Side-chain replacements in a nanobody against an AraC family regulator

The starting design is a 124-residue nanobody (VHH) modelled against an AraC family transcriptional regulator from Granulicella, or possibly one domain of it. All structures and binding outcomes here are computed predictions, not measurements.

Target sequence: MRFKDLLGQTPLEYVTEWRMQKAMQLLEQRDKKLADVARSVGYESDAAFSKAFKRVVGASPREYLKRGVGDCDQSL

Starting design: QVQLQQSGGGLVQAGGSLRLSCAASGRTSSYAYTGWFRQAPGKEREFVGGIGLITGKTTYADSVRGRFTISRDDAKATVYLQMNSLKPEDTAVYYCATARLTIGIESPGRYDIWGQGTQVTVSS

The predicted pose of the binder on its target:
Amino acid sequence: MRFKDLLGQTPLEYVTEWRMQKAMQLLEQRDKKLADVARSVGYESDAAFSKAFKRVVGASPREYLKRGVGDCDQSL
Amino acid sequence: QVQLQQSGGGLVQAGGSLRLSCAASGRTSSYAYTGWFRQAPGKEREFVGGIGLITGKTTYADSVRGRFTISRDDAKATVYLQMNSLKPEDTAVYYCATARLTIGIESPGRYDIWGQGTQVTVSS
């Protein structure tokens, strides 16, 4: 029986989601560069990181960073 | 921690309208999606619709498409559910909830923080 069958996702999908949640936390730190965040969560390719992030988070890392930088407490 | 405070709701006749509000307070920067769910007596909690907090993209369940509209006011950190053309079948407790990711948004298990719930009753 596969992990997905019990929890609704494969182990790889689960790891990817965990990495992207970690990436979100790292991007909240104002001085983090996108490339450093990608490496910190296990991506060698910035493009691959950005694609996975956008798919899982619903916005590119750059869009997410702009929200965090310019969006103190006024938004969600 | 993020907290969600709901308001709105109540009793309305069929064909009427209500607007529900879901105001977020606390640290919201780690969350990417707000969803609306409803639960009628004896039924499972079902997805109604939601909005991406970064892009503003909305998604709706088929049962409410064209009648319900989700919007947001970023200055107030508030998401709204405008419900028009209400039917007795829309009677339920409505919940807003927020999730860190925009995948699996129809599953209640994806949502970390839930509002307290608001009763909507539609009389025939």

Residues are numbered sequentially along each chain, without an antibody numbering scheme. The binder's CDR1 loop meets the target's E28, Y64 and R67, while I54 in CDR2 rests against target residues A59, E63, Y64 and R67. CDR3 covers the target's E17, Q21 and V56 to G58, with a backbone hydrogen bond to V56 and a salt bridge to E17. Each candidate makes replacements in the best design so far and is compared with it.

(1) The candidate carries S29L in CDR1 and I54L in CDR2. S29 hydrogen bonds to the target's E28, Y64 and R67, and I54 lies on the target surface around Y64. In this variant, the binder's predicted hold on the target is weaker, and the starting design stays. No reliable placement emerges, so lost serine bonding cannot be distinguished from a poorer fit at position 54.

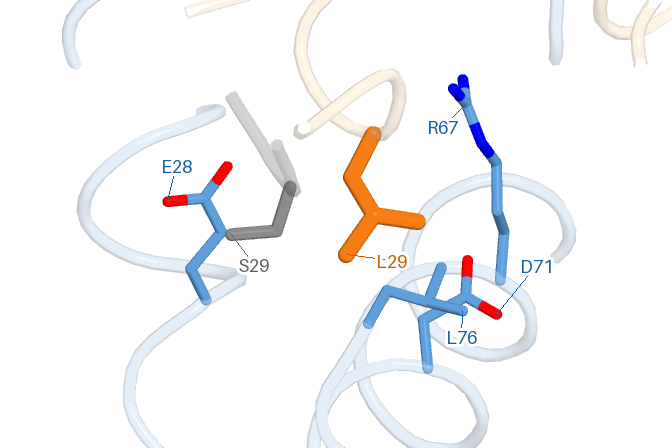
S29L with target residues E28 and R67, showing the old side chain in gray, the new one in orange and the target's residues in blue. Throughout, dashed lines are the polar contacts of just the one model drawn; only those that persist from model to model count as bonds in the text.

(2) A32N in CDR1 is paired with G52H in CDR2. A32 only grazes the target's V57, and G52 makes no consistent contact. The variant is predicted to bind the target better and becomes the best design so far. H52 hydrogen bonds to the backbone of target V57 and rests on G58, while N32 lightly touches M24, V57, Y64 and R67. The larger side chains probably fill unused space, although their contributions cannot be separated.

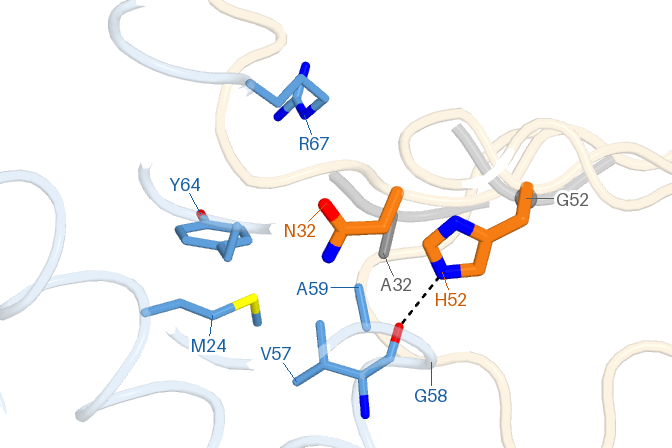
A32N and G52H with target residues M24, V57, G58, Y64 and R67.

(3) G109Q replaces a CDR3 glycine that has no lasting contact with the target. With G109Q, the binder is predicted to grip the target better, and the replacement is carried forward. Q109 lies against L7 in a target loop, so the gain plausibly comes from extending the interface at its edge.

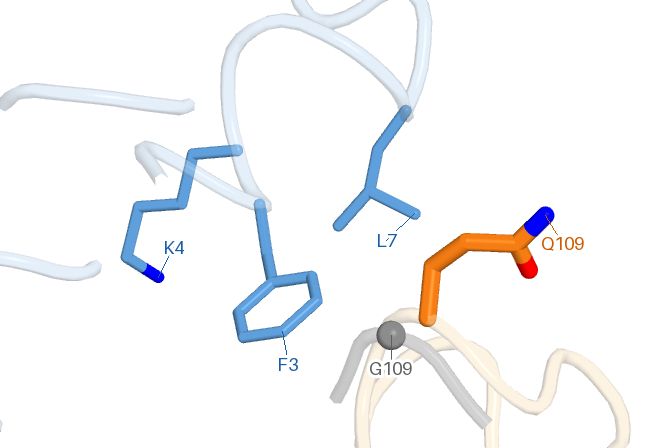
G109Q with target residues F3, K4 and L7.

(4) L101Y and T102E alter neighbors in CDR3. L101 sits against the target's E17, Q21 and V56, while T102 hydrogen bonds to the backbone of V56 and G58 and touches V57. When both are introduced, predicted binding is greatly weakened, and neither is kept. The complex cannot be modelled with confidence. A bulky ring or a charge beside the target's valines could be responsible.

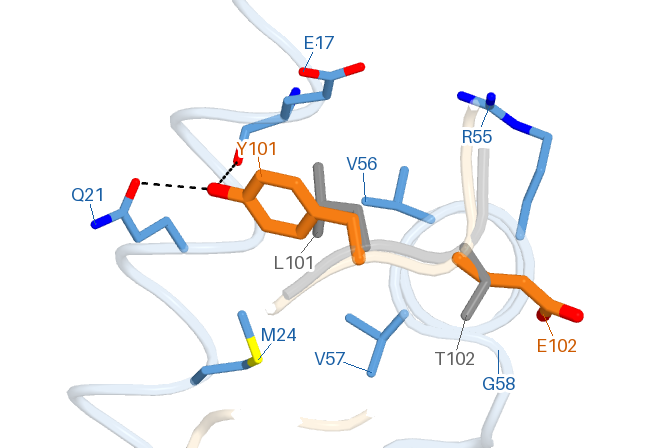
L101Y and T102E with target residues E17, Q21, V56, V57 and G58.

(5) R110Y replaces the CDR3 arginine that touches the target's L7 and forms a salt bridge with E17. In the R110Y variant, the predicted hold is much weaker, so arginine stays. No dependable arrangement is found. Tyrosine carries no positive charge, which suggests that the pairing with E17 helps anchor the loop.

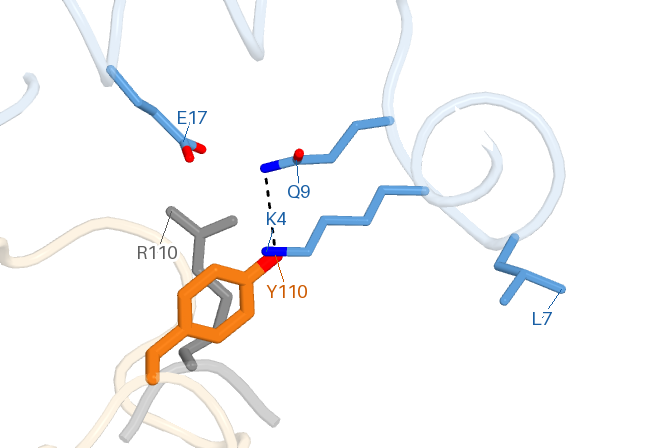
R110Y with target residues L7, Q9 and E17.

(6) S29Y and I103Y put tyrosines in CDR1 and CDR3. S29 now has a backbone hydrogen bond to the target's R67, and I103 rests on E17 and V56. The variant is predicted to bind worse and is set aside. Y29 leans on target E28, and the binder's Y31 and N32 gain contacts with R67 and Y64, respectively. Y103, however, only skims the target, so its ring may fit less closely than isoleucine.

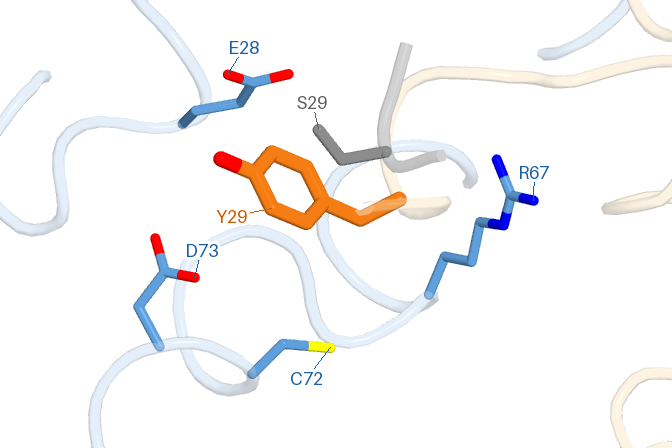
S29Y with target residues E28 and R67.

(7) T102A is combined with R110Y, changing the residues that bond to the target's V56 and G58 backbone and to E17. With this pair, the binder is predicted to grip far worse, and the candidate is dropped. Its position on the target is uncertain. Because R110Y alone does similar damage, little can be inferred about alanine at 102.

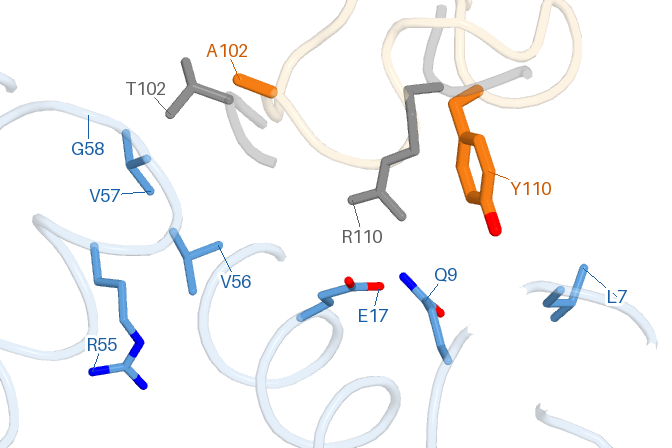
T102A and R110Y with target residues E17, V56, V57 and G58.

(8) T102Y and I103V change the CDR3 segment lying over the target's V56, where T102 supplies hydrogen bonds and I103 touches E17 and V56. When they are introduced, predicted binding improves, and both are carried forward. Y102 gives up threonine's side-chain bonds but keeps the backbone bond to V56 and covers V57 and G58. V103 retains isoleucine's contacts. The ring may benefit from lying over a glycine, which leaves it room, though neither replacement is isolated.

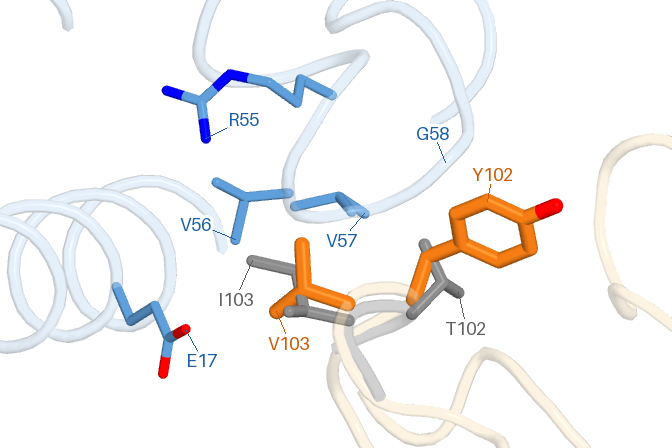
T102Y and I103V with target residues E17, V56, V57 and G58.

(9) The candidate combines S29E and L101M. S29 now only brushes the target's E28 and Y64, while L101 sits against E17, Q21 and V56. The variant's predicted hold is much weaker, and it is not kept. M101 touches the same residues as leucine, and E29 grazes E28 and R67, so the contacts explain little. Repulsion from target E28 or a looser fit by flexible methionine may contribute.

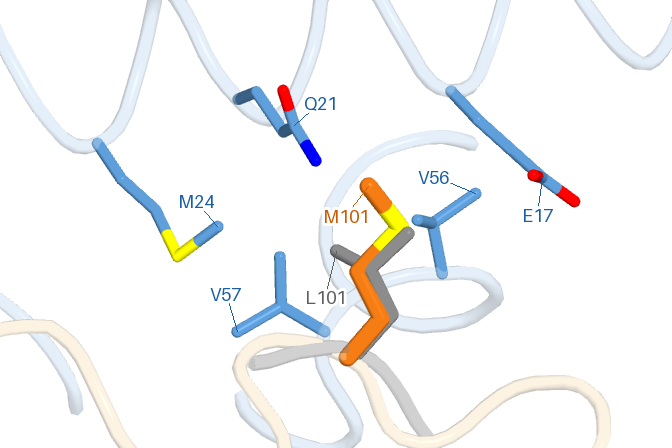
L101M with target residues E17, Q21 and V56.

(10) L53S changes a CDR2 residue with no regular target contact, and Y102T restores threonine over the target's V56 to G58. This variant is predicted to bind worse and is discarded. T102 regains its hydrogen bonds to the backbone of V56 and G58, while S53 stays clear of the target. Extra hydrogen bonds therefore do not guarantee a gain. The ring may be worth more, or L53 may support its own loop.

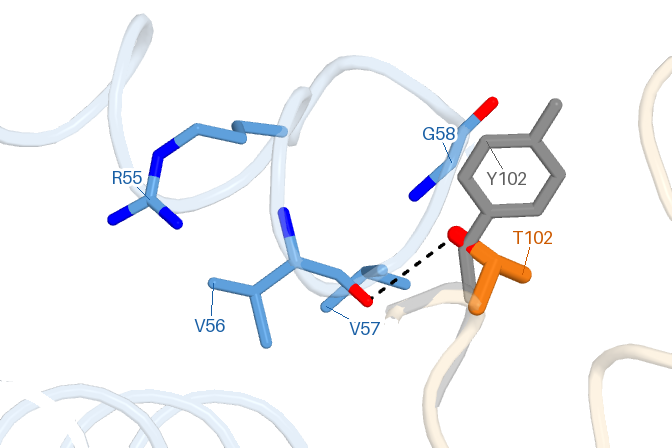
Y102T with target residues V56, V57 and G58.

(11) N32I and I54Q replace two residues that contact the target's Y64, with I54 also reaching A59, E63 and R67. With these replacements, the predicted grip is far worse, and both are rejected. I32 touches V57 instead, Q54 keeps only Y64 and R67, and the binder's T55 leaves A59. A new salt bridge from binder R27 to target D73 does not compensate. Reduced nonpolar coverage around A59 is a plausible cause.

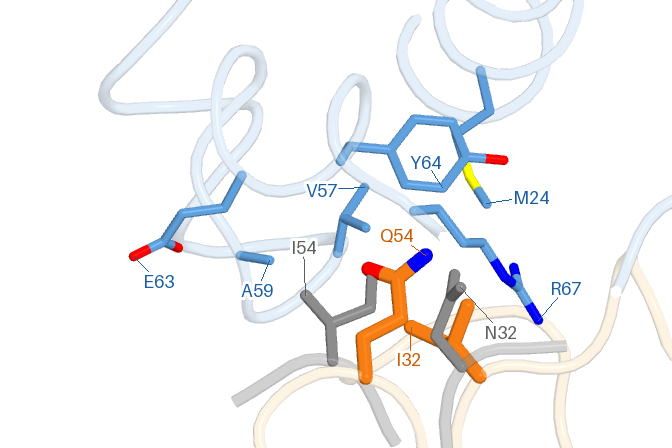
N32I and I54Q with target residues V57, A59, E63, Y64 and R67.

(12) L101Y alone replaces the leucine set against the target's E17, Q21 and V56. When it is introduced, predicted binding is sharply weakened, so leucine remains. Y101 keeps those contacts, reaches M24, and hydrogen bonds to Q21 and the E17 backbone. These additions do not account for the loss, which suggests that leucine's size and shape matter more here than extra contacts.

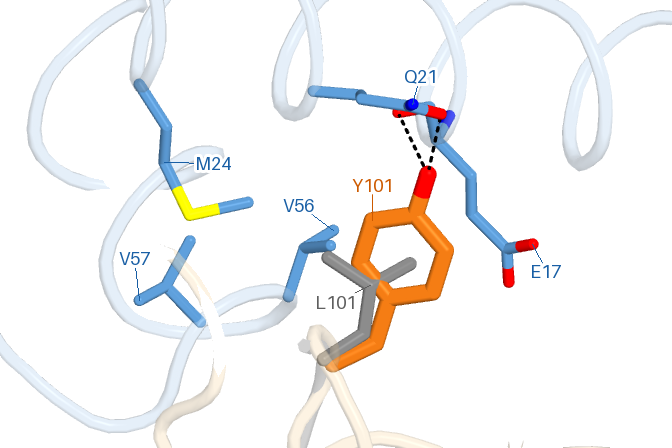
L101Y with target residues E17, Q21, M24 and V56.

(13) R27Y and S30L both fall in CDR1. R27 no longer contacts the target consistently, and S30 lightly touches M24, E28 and Y64. The variant's predicted hold is essentially unchanged, and the best design so far stands. Y27 makes no stable contact, L30 rests on target M24 and Q25, and the binder's S29 gains a hydrogen bond to E28. This edge appears tolerant of substitution.

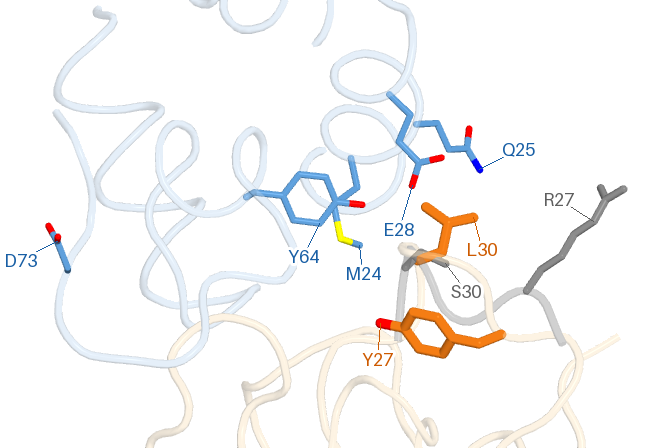
R27Y and S30L with target residues M24, Q25, E28 and Y64.

(14) R27G and R100Y remove two arginines. R27 remains disengaged, and R100 in CDR3 just reaches the target's Q21 and M24. The variant is predicted to bind worse and is not retained. The binder shifts, G27 stays out of contact, Y100 only brushes M24, and N32 gains a hydrogen bond to target R67. With so little direct contact at either position, altered loop shape or overall charge may be the cause.

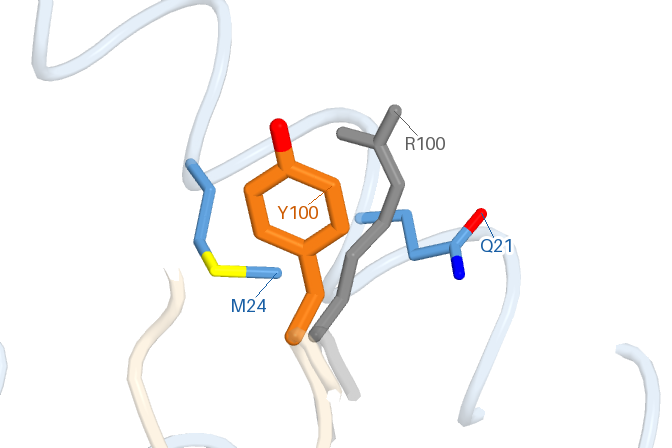
R100Y with target residues Q21 and M24.

(15) T55L changes a CDR2 residue resting on the target's A59, and L101T changes the leucine against E17, Q21 and V56. With both, the binder is predicted to grip far worse, and the candidate is dropped. No trustworthy complex results. Threonine may be too short and polar to stand in for L101, although T55L could also contribute.

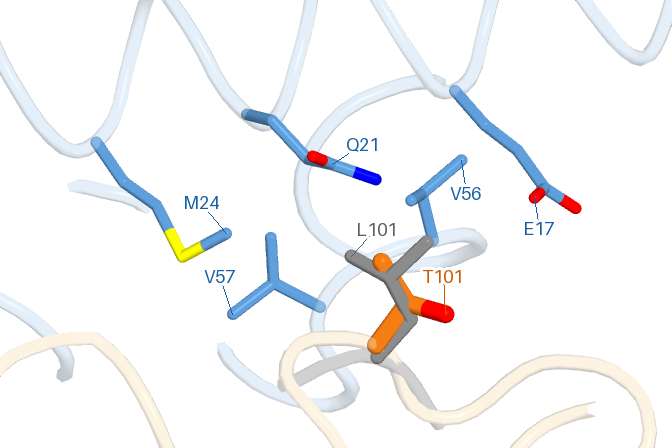
L101T with target residues E17, Q21 and V56.

(16) S29R is paired with V103Q. S29 grazes the target's E28 and Y64, and V103 lies against E17 and V56. When these are introduced, predicted binding improves, giving a new best design so far. R29 contacts E28 and G68 and forms a backbone hydrogen bond to R67. Q103 hydrogen bonds to R55 and, backbone to backbone, to V56. The binder's Y31 and N32 also bond to R67, and Q109 meets L6. Either replacement may help by seating its loop more closely.

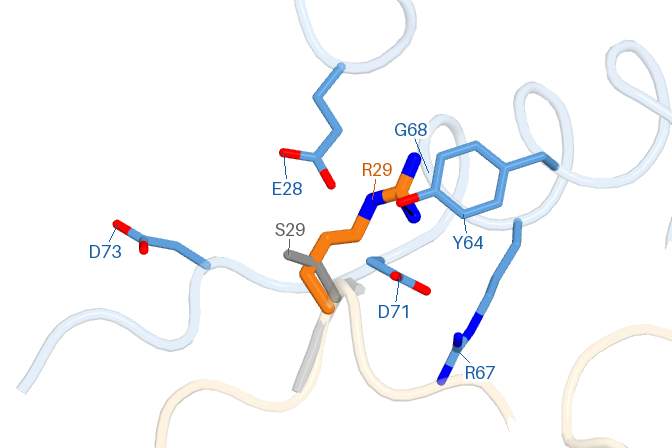
S29R with target residues E28, R67 and G68.

(17) R29V and S30G shorten two CDR1 residues. R29 contacts the target's E28, G68 and R67, while S30 skims E28 and Y64. The variant's predicted hold is about the same, and it is not adopted. V29 keeps only E28, and G30 touches as lightly as serine. The binder loses its CDR1 bonds to R67 and its contact with L6, and its R72 approaches the like-charged target R67. These contacts thus seem dispensable, hinting that Q103 matters more in the preceding gain.

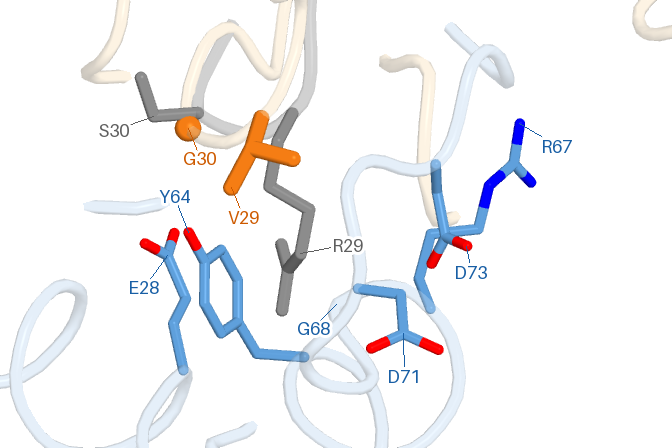
R29V and S30G with target residues E28, Y64, R67 and G68.

(18) L101K and G104A both lie in CDR3. L101 sits against the target's E17, Q21 and V56, and G104 has no persistent contact. The variant is predicted to bind far worse and is discarded. Its placement is unresolved. Lysine may suit the partly nonpolar site poorly despite nearby E17, or alanine may restrict the loop.

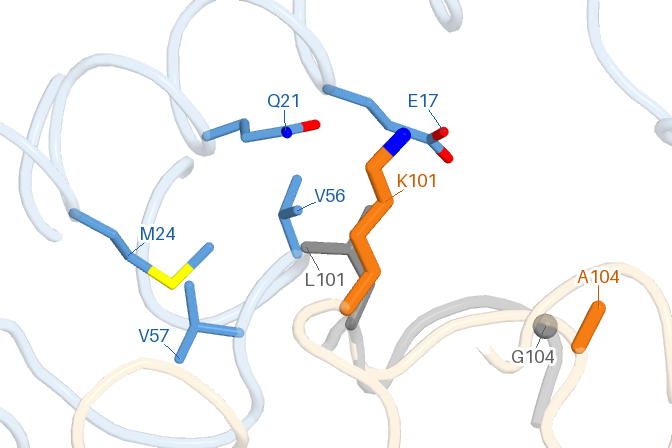
L101K and G104A with target residues E17, Q21 and V56.

The best design overall is candidate 16, which differs from the start by S29R, A32N, G52H, T102Y, I103Q and G109Q. It is predicted to bind far better than the starting design, with moderate confidence in the modelled interface.

Final design: QVQLQQSGGGLVQAGGSLRLSCAASGRTRSYNYTGWFRQAPGKEREFVGGIHLITGKTTYADSVRGRFTISRDDAKATVYLQMNSLKPEDTAVYYCATARLYQGIESPQRYDIWGQGTQVTVSS

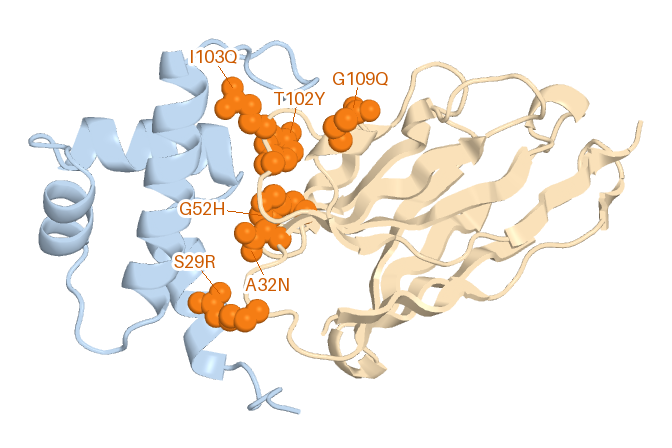
The final complex, with the target in pale blue, the binder in pale orange and side chains that differ from the start as orange spheres.

The predictions favor a binder anchored through CDR3, with leucine at 101 against the target's E17, Q21 and V56, and a positive arginine at 110 paired with E17. They also favor backbone bonding to V56 from positions 102 and 103, with an aromatic ring over V57 and G58 and a glutamine reaching R55, although these side chains are tested only in pairs. Glutamine at 109 adds contact near target L6 and L7. Elsewhere, the favored design has histidine at 52 bonded to the V57 backbone, nonpolar isoleucine at 54 against A59 and Y64, and polar asparagine at 32 beside R67. Positions 27, 29 and 30 allow more variety. The models argue against replacing L101 or R110 and, less certainly, against changing I54, placing a large ring at 103 or putting a negative charge near target E28.